Side-chain swaps in a nanobody designed against CsiD

The target was the protein CsiD from Gammaproteobacteria.

Target sequence: MNSDNSDSYLRQPHRVMELHNDGTYVEEDTDFNLMLKIDEQNMEGGNSLLLHLDDWEDLEKFSTHPLAFRDIRWAVPPSKNISKETYHPVFDTDVNGDLITSYIDQFAQPANFEEGVWLSELGESFESSKGIQSIRVPVGSFLLINNHMWLHGRDKFTPHEGLRRELMRQRGYFTHKKTLRKPRQ

Starting nanobody, numbered sequentially along the chain: QVQLVESGGGSVQPGGSLRLSCVVSGYGYSIPSMGWFRQVPGKGLEWVSGIETSDGSTYYADSVKGRFTISQDNAKNTVYLQMNSLKPEDTAMYYCAALTRDLDTGRHRLYWGKGTQVTVSS

In silico complex, binder last:
Amino acid sequence: MNSDNSDSYLRQPHRVMELHNDGTYVEEDTDFNLMLKIDEQNMEGGNSLLLHLDDWEDLEKFSTHPLAFRDIRWAVPPSKNISKETYHPVFDTDVNGDLITSYIDQFAQPANFEEGVWLSELGESFESSKGIQSIRVPVGSFLLINNHMWLHGRDKFTPHEGLRRELMRQRGYFTHKKTLRKPRQ
Amino acid sequence: QVQLVESGGGSVQPGGSLRLSCVVSGYGYSIPSMGWFRQVPGKGLEWVSGIETSDGSTYYADSVKGRFTISQDNAKNTVYLQMNSLKPEDTAMYYCAALTRDLDTGRHRLYWGKGTQVTVSS
């Protein structure tokens, strides 16, 4: 049954944060993601999850699908304080011709059943890949990720009163080169 | 948990009509987008029709356009497939499917009913 809080699925911090790329709905490209672990106490679970496209078993299957390079609508719910929609494919190529992705299921808005089926299968394939790496980042350490060729997420964790976890995140692009992806509309 | 229950299948002569129903329950985030697939034994699933719950848009495979009509009754959480001018090649197991966000992960996921048989023969 629907509730007045239609985006409540976005407010479940202890659940797995499934694999995605950052920046699918902003005007600037996100070439890298930097995550610094500032504090972590009494943490059970919550490892960083990483998947490089070259380690994903089903890359060819999905990147050659008719929908791979067709625009998908990506919309942020109004409660996220960003009232935008963007249209771009899941797959693209960088300036060197290498495959890249821009994908986050949380904001995907399939236009029809065909797109929805494909997105559902895509997400299942990412999340079941044996190429996923699980990494615990020590306090005071950071991860620097190529946001175009790596999907990232976070494993589930057990919420309790003594749990402390603090990350600093930075996103950006390389200003001395053209963007790796065409500007979004 | 999302559950789908199809009904309305049966046997009919060519040129006849049937109306399939699919009742959906157990979704938590939004009313599912709904669709119908069919499968002839020994062949893959074939998409038949879909309806987008947000704006009521309907979509059809070319093989059924003009003969089949998908509709919904949101108050009853039910999707219908009106099948007219049935042909022997429409004989198949018909499955209702729901596209909605999973309660545990929030990811778009496709849920299936158990199917209802449609047989068109003289």
């Amino acid at each position: 049954m629907n509730s007045d809080n239609s985006d409540s699925y976005l407010r479940q911090p202890h659940r797995v944060m499934e694999l995605h790329n950052d920046g699918t709905y902003v005007e600037e490209d996100t070439d890298f993601n930097l995550m610094l672990k500032i504090d972590e106490q009494n943490m059970e679970g919550g490892n960083s999850l990483l998947l490089h496209l070259d380690d994903w078993e089903d890359l060819e299957k999905f990147s050659t699908h008719p929908l791979a390079f067709r625009d998908i609508r990506w919309a942020v719910p109004p409660s996220k304080n960003i009232s935008k929609e963007t249209y771009h494919p899941v797959f693209d190529t960088d300036v060197n011709g290498d495959l890249i992705t821009s994908y986050i299921d949380q904001f995907a808005q399939p236009a029809n059943f065909e797109e929805g089926v494909w997105l559902s299968e895509l997400g299942e394939s990412f999340e079941s890949s044996k190429g996923i790496q699980s990494i615990r980042v020590p306090v005071g350490s950071f991860l620097l990720i190529n946001n175009h060729m790596w999907l990232h997420g976070r494993d589930k964790f057990t919420p309790h009163e003594g749990l402390r976890r603090e990350l600093m995140r930075q996103r950006g692009y390389f200003t001395h080169k053209k963007t790796l992806r065409k500007p979004r509309q | 948990q999302v559950q789908l229950v199809e009904s309305g299948g049966g046997s009919v002569q060519p040129g006849g009509s049937l109306r399939l129903s699919c009742v959906v329950s157990g979704y938590g985030y939004s009313i599912p987008s709904m669709g119908w697939f069919r499968q002839v034994p020994g062949k893959g699933l074939e998409w038949v029709s879909g309806i987008e719950t947000s704006d009521g848009s309907t979509y059809y495979a070319d093989s059924v356009k003009g003969r089949f009509t998908i509709s919904q009754d949101n108050a009853k959480n039910t999707v219908y497939l009106q099948m007219n001018s049935l042909k022997p090649e429409d004989t198949a197991m018909y499955y209702c499917a729901a596209l909605t966000r999973d309660l545990d992960t929030g990811r778009h996921r496709l849920y299936w009913g158990k199917g209802t048989q449609v047989t068109v023969s003289s």

All structures and effects on binding were computed rather than measured, with each outcome reflecting how a prediction model judged the interface.

The first variant carried Y29F in CDR1, and its predicted affinity was lower than that of the starting design, which remained the baseline. The swap removed a hydroxyl group and kept the aromatic ring. Neither nanobody could be placed reliably on the target, so there were no contacts to explain the difference.

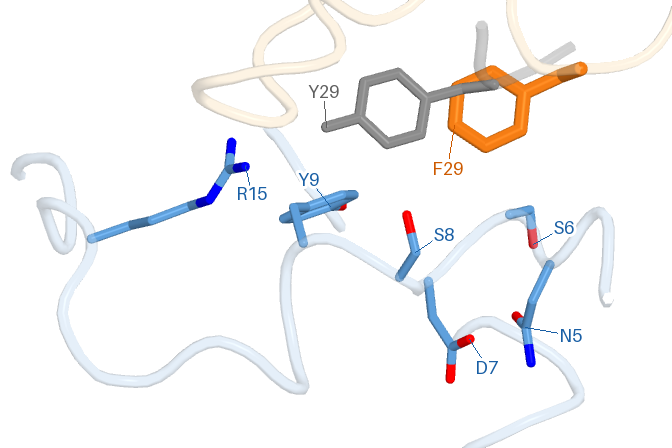
Y29F near target S8, Y9 and R15, with the old side chain in gray, the new one in orange and target residues in blue. Only one of the repeated predictions is pictured each time, with dashes for its possible hydrogen bonds; a bond that most other predictions lack is treated as absent in the text.

L110S, in CDR3, gave a far higher predicted affinity and became the baseline. With leucine the binding position had been uncertain, whereas with serine the nanobody settled into a defined one, in which binder S110 hydrogen-bonded to target S120. A small hydroxyl side chain probably suited this polar neighbor better than a bulky hydrocarbon, which could offer no such bond.

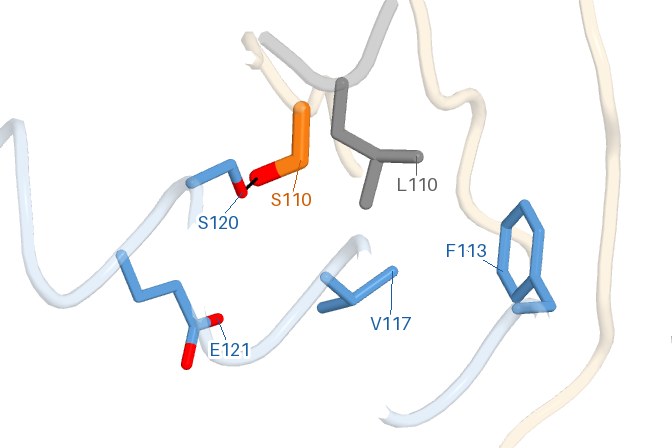
L110S with target F113, V117, S120 and E121.

Combining G35P in CDR1 with G106N and H108F in CDR3 made predicted affinity far lower, and the variant was dropped. In the baseline, binder H108 hydrogen-bonded to target D105 through both backbone and side chain and lay against target A108, P110 and S120. Binder G35 grazed target F113, and binder G106 grazed target Y9, D105 and Q106. The variant had no dependable placement. Phenylalanine lacked histidine's hydrogen-bonding atoms, and replacing either glycine could have strained the backbone, but these effects could not be separated.

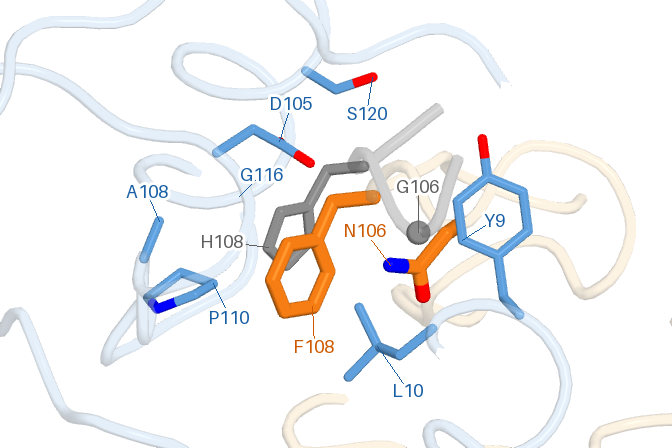
H108F and G106N with target Y9, D105, A108, P110 and S120.

Predicted affinity was also far lower with the CDR3 pair D104E and R107D, which was not kept. Binder D104 had formed a salt bridge with target R15, and binder R107 had formed salt bridges with target E18 and E124. After the swaps, the complex was no longer well defined. D104E only lengthened an acidic side chain, whereas R107D reversed a charge beside acidic target residues. Repulsion was therefore a plausible cause, although neither swap was tested alone.

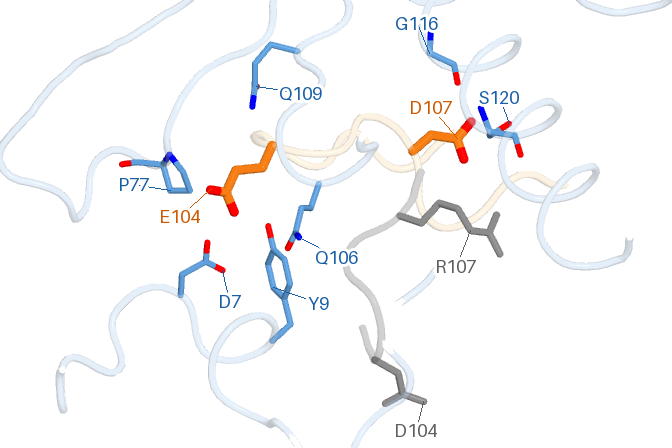
D104E and R107D laid onto the baseline's pose, with target residues including D7, Y9, Q106 and Q109.

With Y29W in CDR1 and R109K in CDR3, predicted affinity was higher, and both swaps entered the baseline. Binder position 29 had no consistent contact with the target as either tyrosine or tryptophan. Position 109 kept its positive charge and only brushed target S120 and E124 before and after. The contacts thus revealed neither the reason for the gain nor the swap responsible.

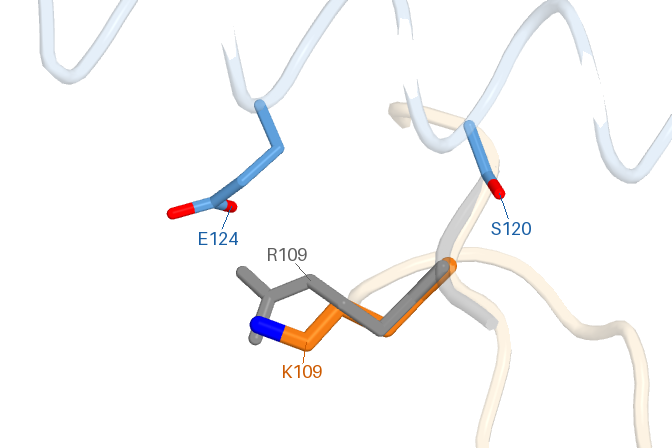
R109K with target S120 and E124.

The CDR3 swap R101N led to a much lower predicted affinity, so arginine stayed. Binder R101 had made a salt bridge with target D105 and a hydrogen bond to the backbone of target A108. With asparagine, the nanobody's position became uncertain. The shorter, neutral side chain probably could not reach this stretch of the target and donate hydrogen bonds as arginine had.

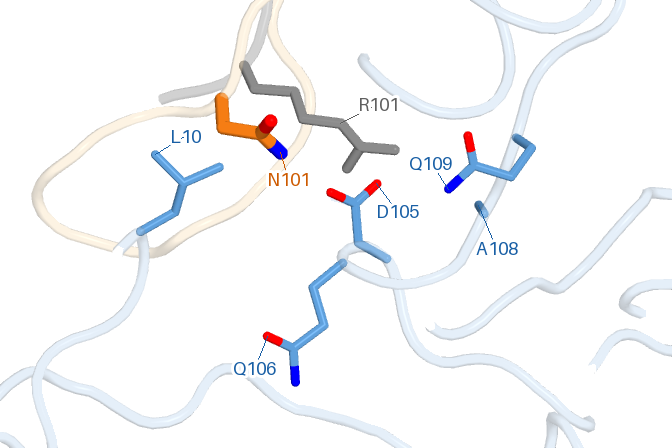
R101N with target D105, Q106, A108 and Q109.

For H108R in CDR3, predicted affinity was lower, and the baseline stood. Arginine kept histidine's backbone hydrogen bond to target D105 and its packing against target A108, P110 and S120, and it added a salt bridge with D105. Nearby, binder S110 gained a hydrogen bond to target E121. However, binder R101 lost its bond to the backbone of target A108, and binder T105 lost its bonds to target E18 and Q106. Accommodating the long side chain may have cost the rest of the loop more than the salt bridge returned.

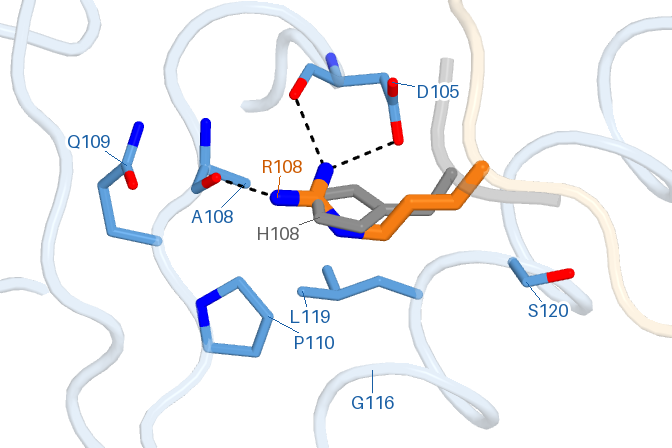
H108R with target D105, A108, P110 and S120.

L99V in CDR3 produced a far higher predicted affinity and was carried forward. Leucine had rested on target F113 and G116, and valine also reached V117 on the same helix. Binder S33 traded its packing on target F113 for a hydrogen bond to that residue's backbone, while binder E52 gained a similar bond and contact with target N112. The shorter, branched side chain seemed to let the helix seat differently against the nanobody. The gain came despite the loss of the salt bridges from binder R101 to target D105 and from binder D104 to target R15, suggesting that neither was essential.

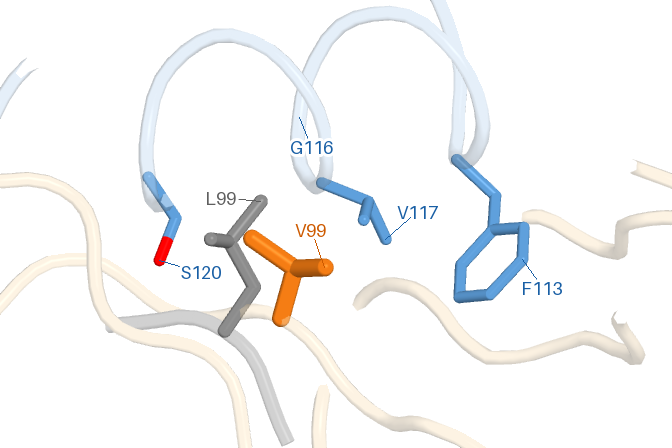
L99V with target F113, G116, V117 and S120.

A variant pairing G35Q in CDR1 with G50E in CDR2 had far lower predicted affinity and was set aside. Both binder glycines had been in marginal contact with target F113, and no reliable complex emerged once they were replaced. Their lack of side chains probably left room for the aromatic ring, which either long polar replacement could have crowded.

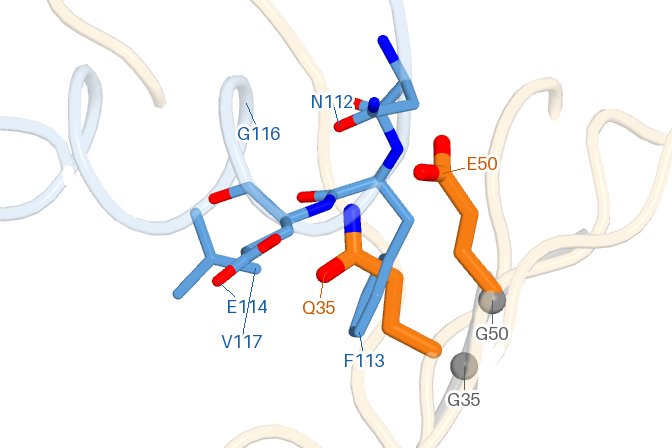
G50E and G35Q laid onto the baseline's pose, with target N112, F113, E114 and V117.

D104S in CDR3 left predicted affinity essentially unchanged, and the baseline retained aspartate. Having already lost its salt bridge, binder D104 made only glancing contact with target Y9, Q12 and R15, and serine did the same. The negative charge apparently contributed little in this arrangement.

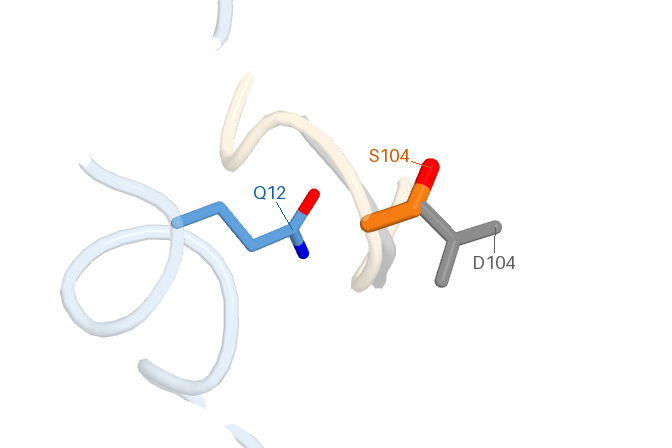
D104S with target Q12.

When E52N in CDR2 was combined with A97M and G106I in CDR3, predicted affinity was far lower, and none was retained. Binder E52 had touched target N112 and hydrogen-bonded to the backbone of target F113, binder A97 had rested against F113, and binder G106 had skimmed target Y9, D105 and Q106. The variant could not be positioned with confidence. Added bulk at either small residue, or altered hydrogen bonding at position 52, might have been responsible.

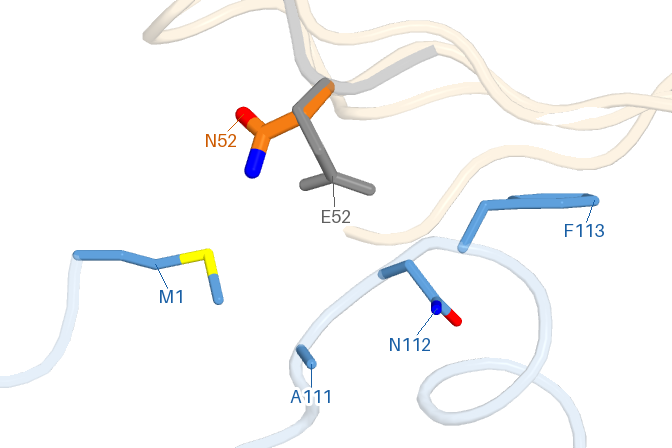
E52N laid onto the baseline's pose, with target A111, N112 and F113.

The CDR3 swaps A97G, T105S and H108I together gave higher predicted affinity, and all three joined the baseline. Binder I108 gave up histidine's side-chain hydrogen bonds but kept the backbone bond to target D105 and extended its packing to target G116 and L119. Binder S105 preserved the backbone bond to target Q106 without threonine's contact with target R15. Binder G97 touched target F113 more lightly than alanine had, while binder W112 gained contact with that residue and binder R101 gained a bond to the backbone of target D105. Better nonpolar packing may have outweighed the lost bonds, but no single swap could be credited.

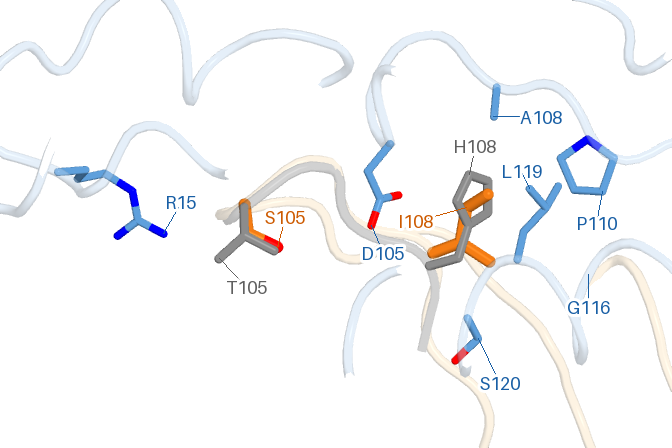
H108I and T105S with target R15, D105, P110, G116 and L119.

Predicted affinity was far lower after G50I in CDR2, so glycine remained. Isoleucine pressed against target F113, which glycine had scarcely reached. Binder S33 also gained packing on F113, and binder R101 regained its salt bridge with target D105. In exchange, the nanobody's framework lost contacts: F37 with target V117, and W47 with target F113 and E114. Filling the space at position 50 appeared to displace the helix from the framework, even with a hydrophobic side chain.

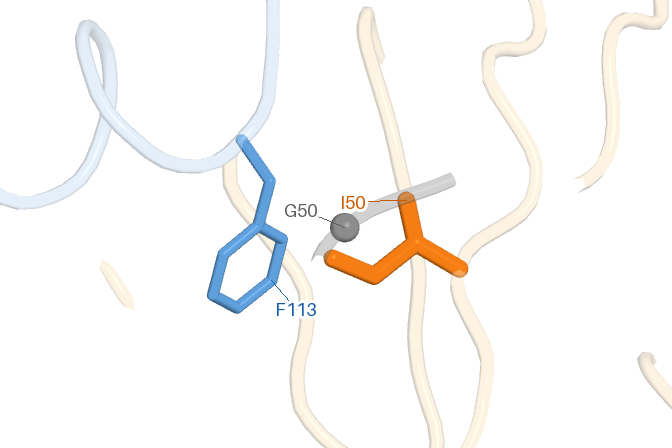
G50I with target F113.

E52N in CDR2 together with G97K in CDR3 resulted in much lower predicted affinity and was not carried forward. Binder N52 still lay against target N112, but its hydrogen bond went to the backbone of target A111 instead of F113. Binder K97 contacted target F113 and V117 and formed a salt bridge with target E121. Meanwhile, binder S33 exchanged its hydrogen bond to target F113 for packing, and binder F37 and W47 parted from target V117 and F113, respectively. The resemblance to G50I suggested crowding by lysine, although a contribution from E52N could not be excluded.

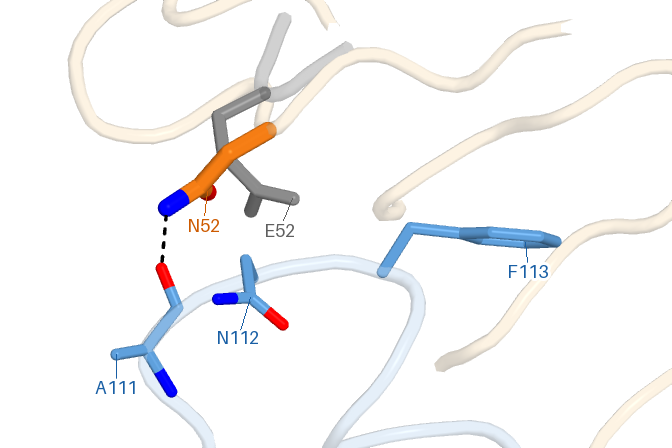
E52N with target A111, N112 and F113.

With V99I in CDR3, predicted affinity was about the same, and valine was kept. Both side chains lay against target F113, G116 and V117. Valine and isoleucine both branch at the beta carbon, unlike the original leucine, so shape may have mattered more here than size.

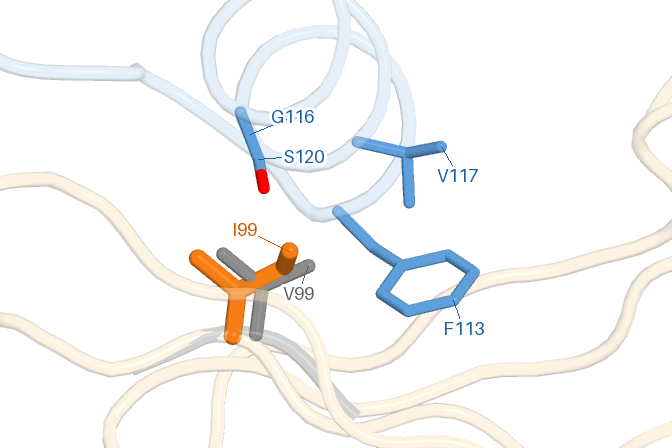
V99I with target F113, G116, V117 and S120.

The best design overall carried Y29W, A97G, L99V, T105S, H108I, R109K and L110S. Its predicted affinity was far higher than that of the starting nanobody, and its interface was modelled with confidence.

Final nanobody: QVQLVESGGGSVQPGGSLRLSCVVSGYGWSIPSMGWFRQVPGKGLEWVSGIETSDGSTYYADSVKGRFTISQDNAKNTVYLQMNSLKPEDTAMYYCGAVTRDLDSGRIKSYWGKGTQVTVSS

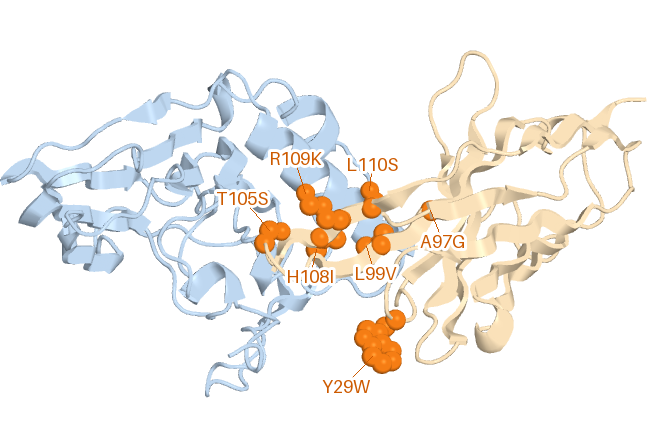
The final complex, with the target in pale blue, the binder in pale orange and side chains that differ from the start as orange spheres.

The predictions favored a binder that cradled the target helix around F113 and V117. Binder framework residues F37, W47 and W112 supplied aromatic packing, supported by a beta-branched valine or isoleucine at position 99. Binder S33 and E52 hydrogen-bonded to the backbone of target F113, and binder Y59 lay against target N112. Small residues at binder positions 35, 50 and 97 appeared to leave room for the helix, although only position 50 was tested alone.

Along CDR3, the predictions favored serine at 110 to bond with target S120, and arginine at 101 to reach the backbone of target D105, Q106 and A108. The best design also had a branched nonpolar residue at 108, positive side chains at 107 and 109 facing target E124, and backbone hydrogen bonds from positions 103, 105 and 108. The predictions disfavored leucine at 99 or 110, asparagine at 101, arginine at 108, bulk at 50 and, less certainly, an acid at 107. New salt bridges or packing did not raise predicted affinity when they came at the expense of the framework's contact with the helix.